Side-chain replacements in a minibinder against a bacterial twin-arginine translocation pathway signal protein

A glutamate on a target loop sat in the middle of this site, held by an asparagine and an arginine from the binder. The target was a bacterial protein annotated as a twin-arginine translocation pathway signal, possibly just one domain of it, and the binder was a helical minibinder of 94 residues. All structures and binding outcomes described here came from computational prediction, and none was measured.

Target sequence: MYYNRRGFLTIGAQAAVSCLFPMSAIASINRLSTPERRLSFYNTHTHERLEVCYYTQGRHQPGALRKINYIFRDHYSGEIKPIHKDLIDFLHTISKTIGDGAQFHIISGYRSPETNAMLRKKTKAVAKNSLHMKGKAADIRVPDCDTKRLSNICMKLQAGGVGYYPESDFVHVDTGDVRCW

Starting binder: QHIFGVSIDTYKKVLEKFIDVRDELYRLYKEDTPENNIKLNRIIREIGKELGVSPSNASLLFWELAEILKEQGKTPFTREGLVKAFEVYAKEYQ

Computed backbone of the complex, before any changes:
Amino acid sequence: MYYNRRGFLTIGAQAAVSCLFPMSAIASINRLSTPERRLSFYNTHTHERLEVCYYTQGRHQPGALRKINYIFRDHYSGEIKPIHKDLIDFLHTISKTIGDGAQFHIISGYRSPETNAMLRKKTKAVAKNSLHMKGKAADIRVPDCDTKRLSNICMKLQAGGVGYYPESDFVHVDTGDVRCW
Amino acid sequence: QHIFGVSIDTYKKVLEKFIDVRDELYRLYKEDTPENNIKLNRIIREIGKELGVSPSNASLLFWELAEILKEQGKTPFTREGLVKAFEVYAKEYQ
């Protein structure tokens, strides 16, 4: 006999029964299974380190996000701008792809417009409308992941822009249009 | 509060200066252009300098208050909104 109930009709009734039985144990188990997201950073200019759980119990943690904003600040001016959650989640996905324990070395996070203009005078590689000015980009390396491999990982995720800079030994990632260079 | 090396009393003084210029801060905050970001950063830095607070710590306070108000749907800056947001900020760092 074929039993392919729409599992949702009969088993759905069992799921509804589980929900209707206000099984606090079932609700507690679901909360305990909520994934945690951790990141580890080293700022190459300020020498600051941060290890933080920024997502737990189904939400981004405001205190952790504030610490991330701080370590990503413009190291020339000290100024801060919120780092977009999409960028932070992109970095987390990259770290999980590399493997547990990956630490991002931050070469550049937020750039104030004044800093970006100063850097543009030194090199044509710095864009006039850089997403670093919006908290949507980071220049990173990972010590245990060679920079070419890191760039390939980032490009395959198709989550935004990826720039490979072998001479300076970093990868640029952003949450703009999917593109690479 | 001693996080990032600034007392709560000093942050309260910075808050009062932000309140004094809240309409200008909101005008610059709500439209995220490079020109507005330059002006916003300058106001924050100058307020911090008056009170012995680094650009980083003054910026951090401003953006934390702005994000709290944004999450609460209270996005014209008012004295009452900024004071309430500061209470949330200070509580999270204790």
């Amino acid at each position: 006999m074929y039993y392919n109930r729409r599992g949702f009709l009969t088993i759905g009734a069992q799921a509804a029964v589980s929900c209707l039985f206000p099984m606090s144990a079932i609700a507690s188990i679901n909360r305990l299974s909520t994934p945690e997201r951790r990141l580890s950073f080293y700022n190459t200019h300020t020498h600051e380190r941060l290890e933080v759980c920024y997502y737990t119990q189904g939400r981004h943690q405001p205190g952790a996000l504030r610490k991330i904003n701080y370590i990503f600040r413009d190291h020339y001016s000290g100024e801060i701008k919120p780092i977009h959650k999409d960028l932070i989640d992109f970095l987390h996905t990259i770290s999980k792809t590399i493997g547990d324990g990956a630490q991002f070395h931050i070469i550049s996070g937020y750039r104030s417009p004044e800093t970006n203009a100063m850097l543009r005078k030194k090199t044509k590689a710095v864009a006039k409308n850089s997403l670093h000015m919006k908290g949507k980009a980071a220049d990173i390396r990972v010590p245990d992941c060679d920079t070419k491999r890191l760039s390939n990982i980032c490009m395959k995720l198709q989550a935004g822009g990826v720039g490979y800079y072998p001479e300076s030994d970093f990868v640029h990632v952003d949450t703009g249009d999917v593109r690479c260079w | 509060q001693h996080i990032f090396g600034v007392s709560i009393d000093t942050y309260k003084k910075v808050l009062e200066k932000f309140i004094d210029v809240r309409d200008e801060l909101y005008r610059l905050y709500k439209e995220d252009t490079p020109e507005n970001n330059i002006k916003l950063n300058r106001i924050i830095r100058e307020i911090g300098k008056e009170l012995g607070v680094s650009p980083s710590n003054a910026s951090l306070l401003f953006w934390e208050l702005a994000e709290i108000l944004k999450e609460q749907g209270k996005t014209p800056f008012t004295r009452e909104g900024l004071v309430k947001a500061f209470e949330v900020y200070a509580k999270e760092y204790q």

That glutamate was Glu79. Binder helix 2 faced it and the target's Tyr110, Pro113 and Glu114, while helix 3 followed the target loop from Gly78 to Pro82. Helices 3 and 4 both reached target Arg66. Each variant carried one replacement in the binder and was compared with the incumbent, the best design up to that point.

1. The first variant changed aspartate 32 to tyrosine. From its binder loop, the aspartate had formed salt bridges with target Lys81 and Lys134, plus a backbone hydrogen bond to Lys134. The variant was predicted to bind far more weakly. No reliable pose emerged, probably because a bulky, neutral ring could not stand in for a carboxylate between the lysines.

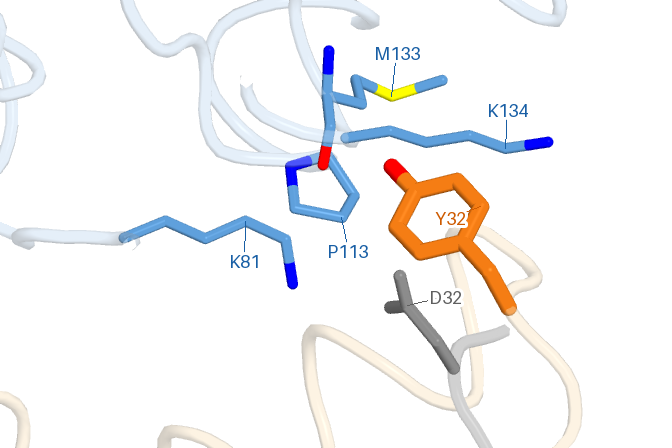
Aspartate 32 to tyrosine, with the old side chain in gray, the new one in orange, and target Lys81, Pro113, Met133 and Lys134 in blue. Dashes in these pictures mark polar contacts in a single prediction; the text counts only contacts that most of the models share.

2. In helix 2, arginine 45 to phenylalanine replaced a salt-bridge partner of target Glu79. This variant scored far below the incumbent. Its position on the target was uncertain, but a likely cause was that the glutamate had been offered a hydrophobic ring in place of a countercharge.

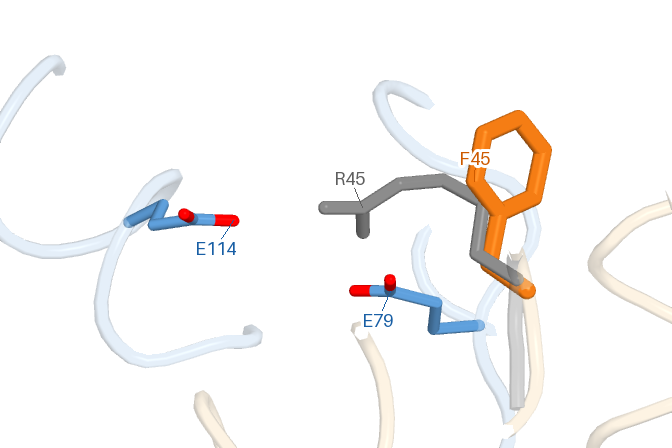
Arginine 45 to phenylalanine, laid onto the earlier design's pose, with target Glu79 and Glu114.

3. Serine 56 to threonine added a methyl group in helix 3. The serine had rested against target Gly78 and hydrogen-bonded to its backbone and to target Arg73. Predicted affinity was far lower. The complex could not be modelled with confidence; so close an approach to the target backbone may have left no room for a branched side chain.

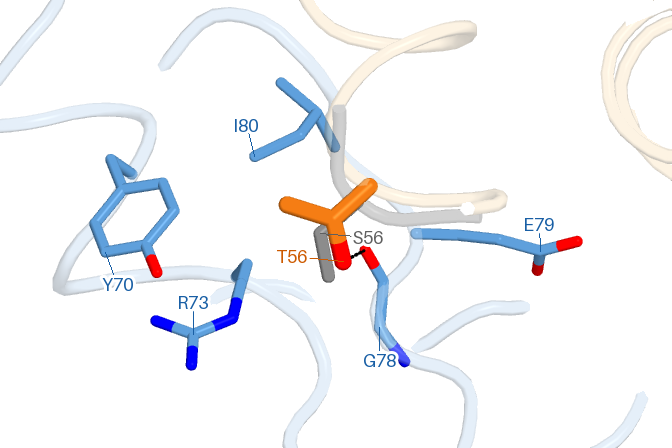
Serine 56 to threonine, near target Arg73, Gly78 and Glu79.

4. Asparagine 41 to glutamine lengthened a helix 2 amide that had lain against target Glu79 and hydrogen-bonded to both it and target Tyr110. The replacement was predicted to impair binding. Gln41 still touched Glu79 but made neither hydrogen bond, and binder Ser56 lost its packing against target Gly78. The extra methylene probably carried the amide past its partners.

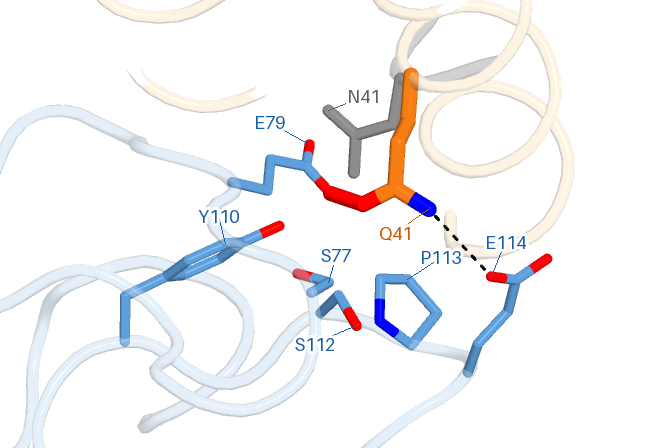
Asparagine 41 to glutamine, among target Glu79, Tyr110, Ser112 and Pro113.

5. Leucine 60 to serine put a small polar group in helix 3, where the leucine had leaned on target Ile80. The variant scored about level with the incumbent, which stayed. Ser60 only grazed Ile80, suggesting that this hydrophobic contact had contributed little.

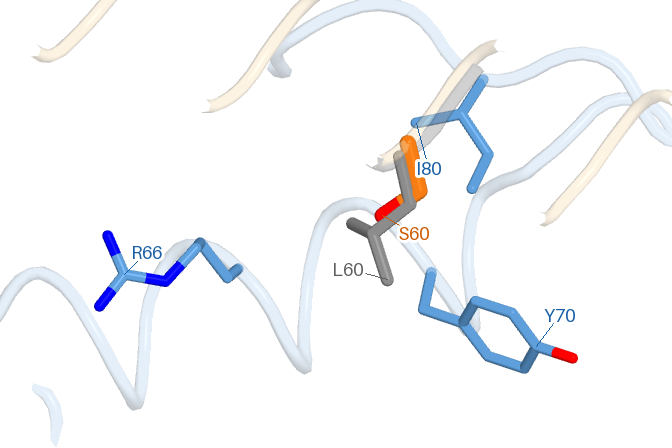
Leucine 60 to serine, with target Arg66, Tyr70 and Ile80.

6. Asparagine 37 to tyrosine altered a helix 2 residue that had hydrogen-bonded to target Tyr110 and touched target Pro113. The variant came out far behind in the prediction. There was no trustworthy pose to inspect, though the ring was plausibly too large for the space beside those residues.

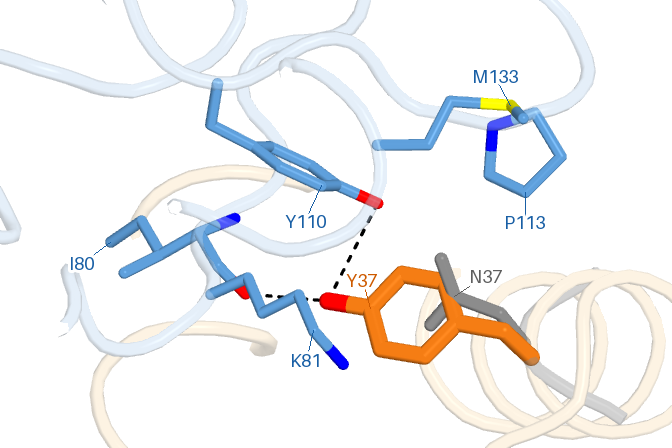
Asparagine 37 to tyrosine, beside target Lys81, Tyr110, Pro113 and Met133.

7. Tyrosine 89 to leucine changed a helix 4 position that had made no consistent contact with the target. The variant was predicted to bind more tightly and became the incumbent. Leu89 merely brushed target Arg66; elsewhere, binder Trp63 settled against target Ile80 and binder Phe4 left target Tyr70. The smaller side chain may have let the helices adjust, but its own contact did not explain the gain.

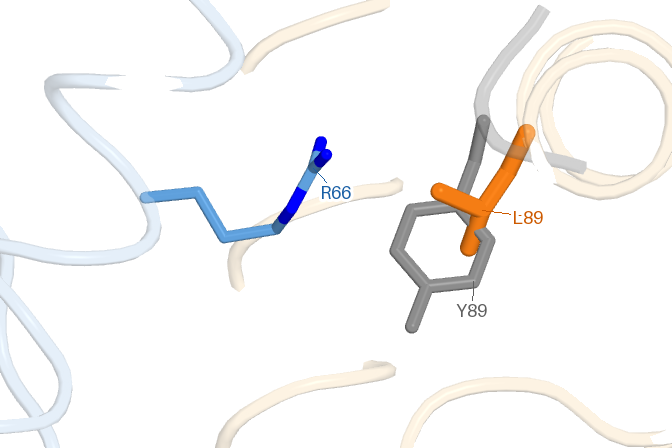
Tyrosine 89 to leucine, shown with target Arg66.

8. With Leu89 carried forward, leucine 60 to tyrosine enlarged the side chain lying against target Ile80. Predicted affinity was lower. Tyr60 kept that contact, and others appeared: binder Phe4 met target Tyr70, binder Ser56 hydrogen-bonded to target Arg73, and binder Ser59 met target Glu79. These additions did not account for the loss. Since serine had been tolerated here, excess bulk was a possible cause.

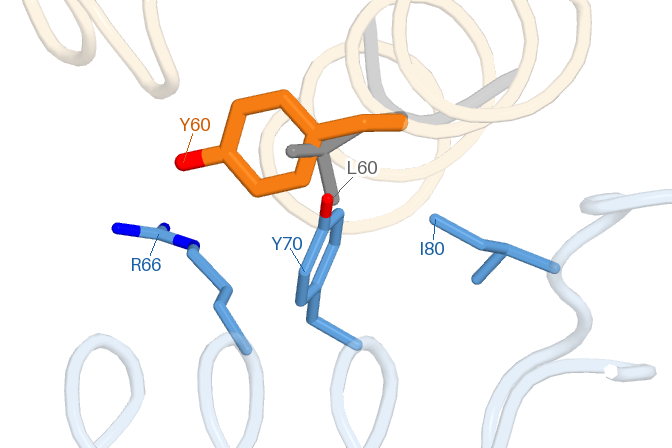
Leucine 60 to tyrosine, with target Arg66, Tyr70 and Ile80.

9. Proline 55 to valine replaced a helix 3 residue that had only skimmed target Ser77, Gly78 and Glu79. The variant scored far above the incumbent and took its place. Val55 packed against Glu79, and its branched hydrocarbon probably fitted the loop surface more closely. Removing the proline ring may also have relaxed the backbone beside binder Ser56.

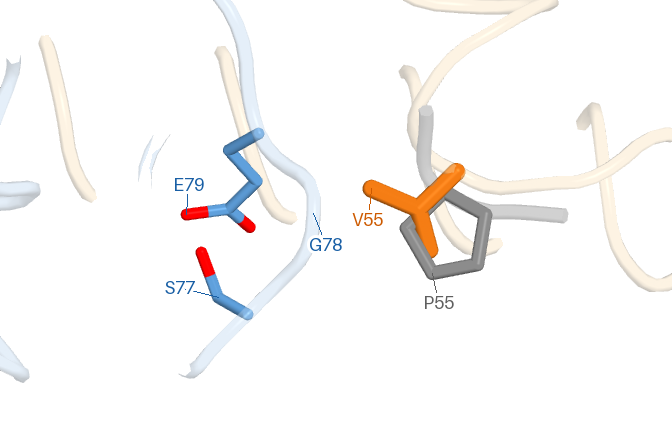
Proline 55 to valine, alongside target Ser77, Gly78 and Glu79.

10. In the design now carrying Val55 and Leu89, lysine 84 to glutamate reversed a charge in helix 4, at a residue with no lasting target contact. Predicted affinity was essentially unchanged, and the lysine was retained. The glutamate found no steady partner on the target either, which was presumably why the charge mattered so little.

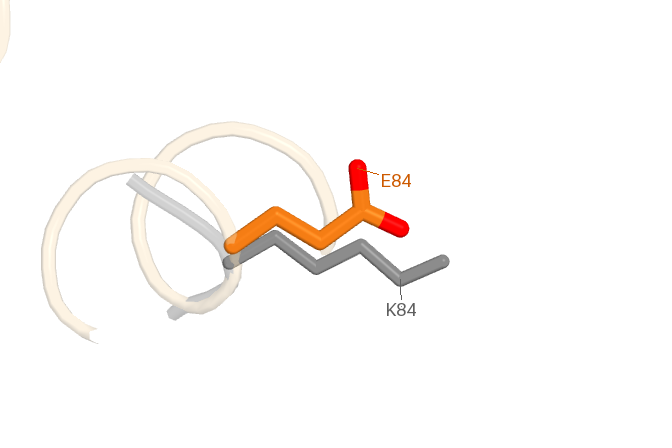
Lysine 84 to glutamate, with no target residue near enough to be drawn.

11. Arginine 45 to proline exchanged the side chain that paired with target Glu79 for a compact ring. Binding was predicted to be far weaker. Pro45 hardly reached the glutamate. Binder Asn37 switched its hydrogen bond from target Tyr110 to Lys81, binder Ile38 left target Glu114, and binder Val55 gained contact with target Gly78. As with phenylalanine, the missing salt bridge was the likely cause, perhaps compounded here by distortion of helix 2.

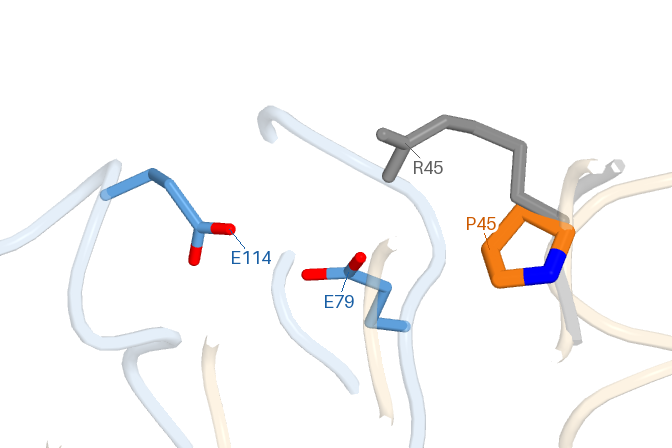
Arginine 45 to proline, with target Glu79 and Glu114.

12. Tryptophan 63 to tyrosine swapped aromatic rings in helix 3. The tryptophan had covered target Ile80, Lys81 and Pro82 and hydrogen-bonded to the Ile80 backbone. The variant came out about even in the prediction and was not adopted. Tyr63 preserved the packing without the hydrogen bond, while binder Arg45 bonded to the backbone of target Ser77 and binder Val55 touched target Gly78. Either aromatic coverage was enough, or the new contacts compensated.

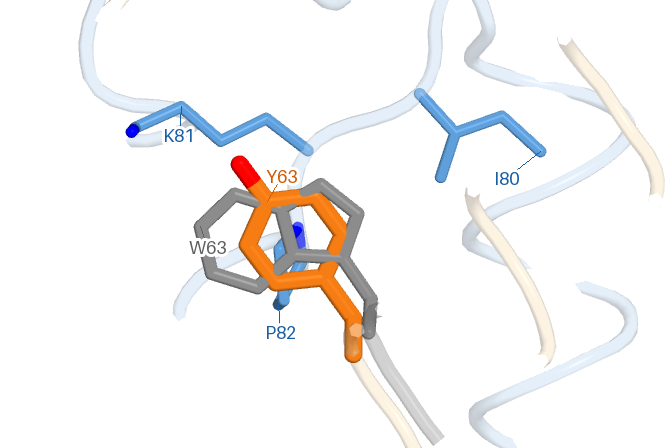
Tryptophan 63 to tyrosine, next to target Ile80, Lys81 and Pro82.

13. Phenylalanine 4 to glutamine introduced an amide in a binder loop, where the incumbent's ring had rested on target Arg66. Predicted binding stayed about the same, and Phe4 remained. Gln4 made only glancing contact with target Tyr70, binder Tyr93 lost a hydrogen bond to Arg66, and binder Val55 picked up target Gly78. The ring therefore seemed dispensable.

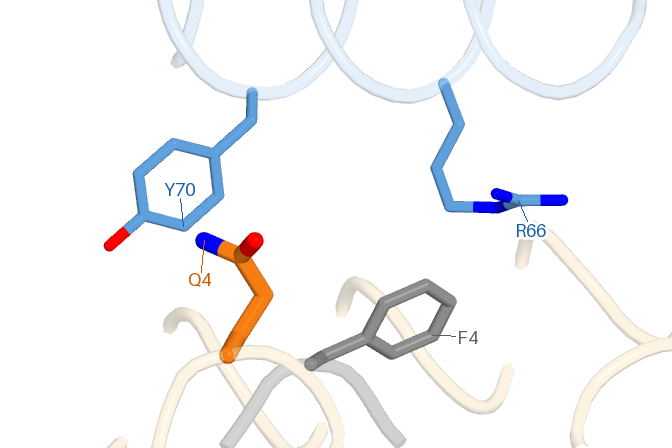
Phenylalanine 4 to glutamine, near target Arg66 and Tyr70.

14. Asparagine 37 to leucine put a hydrocarbon of similar size in place of the amide that had bonded to target Tyr110 and touched Pro113. The variant scored on a par with the incumbent and did not displace it. Leu37 nestled against target Lys81, Tyr110 and Pro113, although binder Ile38 lost target Glu114. Set beside the tyrosine result, this suggested that size mattered more here than hydrogen bonding.

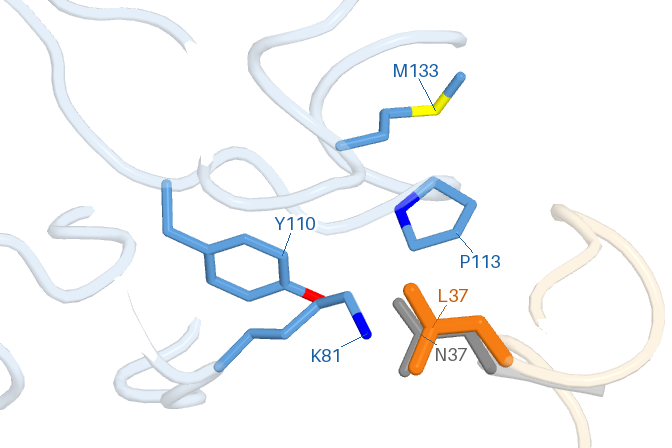
Asparagine 37 to leucine, among target Lys81, Tyr110, Pro113 and Met133.

15. Glutamate 67 to tryptophan enlarged a helix 3 residue that had lightly touched target Pro82. The variant came out behind in the prediction. Trp67 lay against target Pro62 instead, binder Val55 gained target Gly78, and binder Ile38 parted from target Glu114. The indole may have nudged the binder out of position, but the contacts gave no clear explanation.

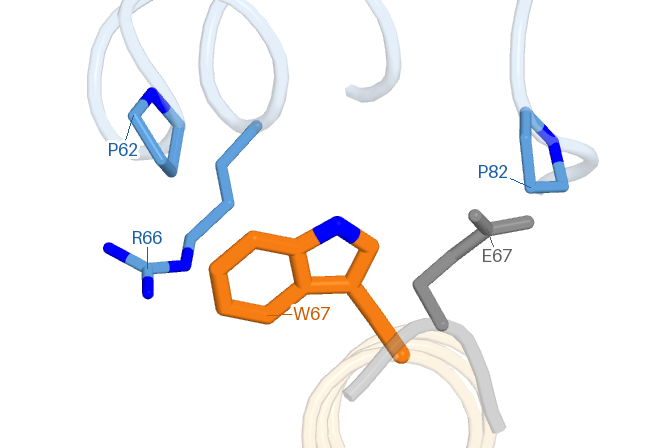
Glutamate 67 to tryptophan, with target Pro62, Arg66 and Pro82.

16. Asparagine 41 to lysine placed a positive charge where the amide had hydrogen-bonded to target Glu79 and Tyr110. The replacement was predicted to impair binding severely. No dependable binding geometry was found. Despite the nearby acid, lysine was probably too long to reproduce the asparagine's bonds, as glutamine had seemed to be.

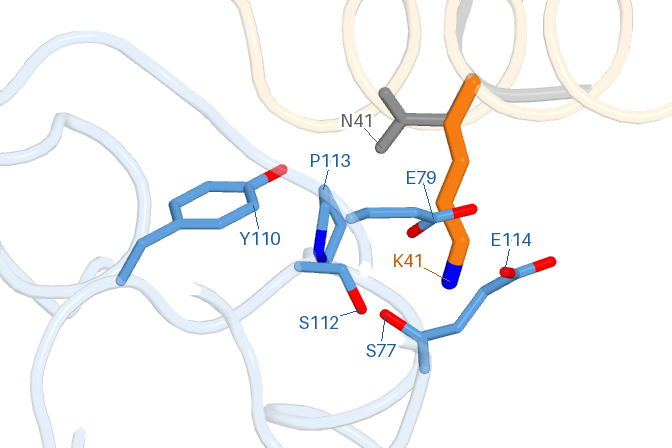
Asparagine 41 to lysine, superimposed on the earlier design's pose, with target Glu79, Tyr110 and Glu114.

17. Glutamate 64 to serine shortened a helix 3 side chain that had lain against target Arg66 in a salt bridge. Predicted affinity was higher, making this variant the incumbent. Ser64 scarcely touched Arg66, but binder Ile68 and Leu89 now packed against it. Binder Tyr93 lost its hydrogen bond to that arginine, and binder Asn37 traded target Tyr110 for Lys81. The small serine probably let Arg66 settle onto a hydrophobic surface while binder Glu92 still balanced its charge.

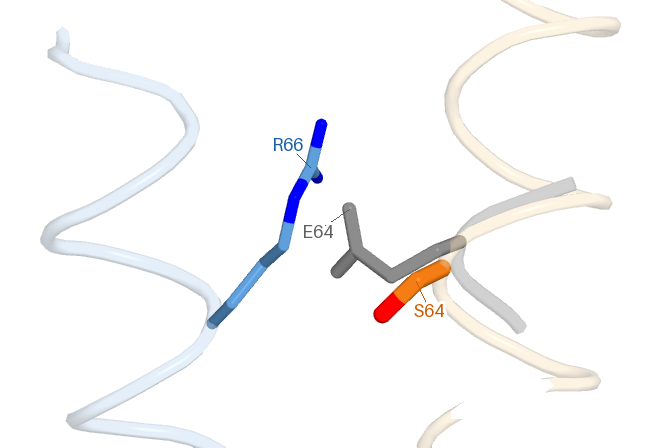
Glutamate 64 to serine, beside target Arg66.

18. With Ser64 in place, asparagine 41 to arginine substituted a long, charged side chain for the hydrogen-bond partner of target Glu79 and Tyr110. The variant was predicted to bind far more weakly. Arg41 formed salt bridges with target Glu79 and Glu114 but made no bond to Tyr110. The binder also lost hydrogen bonds from Asn37 to target Lys81 and from Ser59 to the target's Ile80 backbone, and its Ile38 left Glu114. Accommodating the longer side chain apparently cost more than the new charge pairs returned.

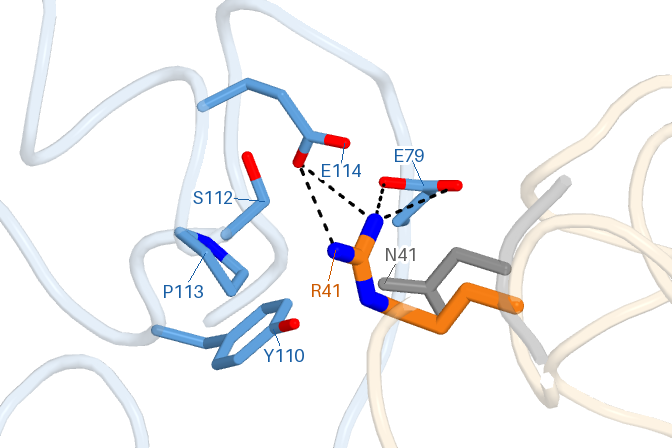
Asparagine 41 to arginine, among target Glu79, Tyr110, Pro113 and Glu114.

The best design overall was variant 17, which combined tyrosine 89 to leucine, proline 55 to valine and glutamate 64 to serine. It was predicted to bind far more tightly than the start, and its interface was modelled with confidence.

Final binder: QHIFGVSIDTYKKVLEKFIDVRDELYRLYKEDTPENNIKLNRIIREIGKELGVSVSNASLLFWSLAEILKEQGKTPFTREGLVKAFEVLAKEYQ

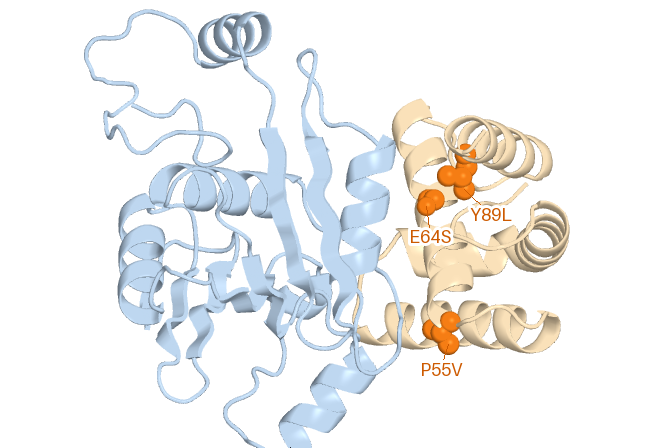
The whole final complex, with the target in pale blue, the binder in pale orange and the side chains that differ from the start as orange spheres.

Against this target, the predictions favored a closely fitted polar core. It comprised binder Asp32 between target Lys81 and Lys134, binder Arg45 paired with target Glu79, and the short amide of binder Asn41 bridging target Glu79 and Tyr110. Along the target loop from Gly78 to Pro82, they favored valine over proline at binder position 55, serine over threonine at 56, and accepted either tryptophan or tyrosine at 63. Around target Arg66, the preferred binder had a small residue at 64, aliphatic packing from Ile68 and Leu89, and Glu92 as the countercharge, although positions 68 and 92 were never varied.

The predictions tolerated glutamine at binder position 4, leucine at 37, serine at 60 and glutamate at 84. They disfavored giving up the charges at 32 and 45, lengthening residue 41, and placing large aromatic rings at 37, 60 or 67. Side-chain fit appeared to be a better guide to predicted affinity than the addition of contacts or salt bridges.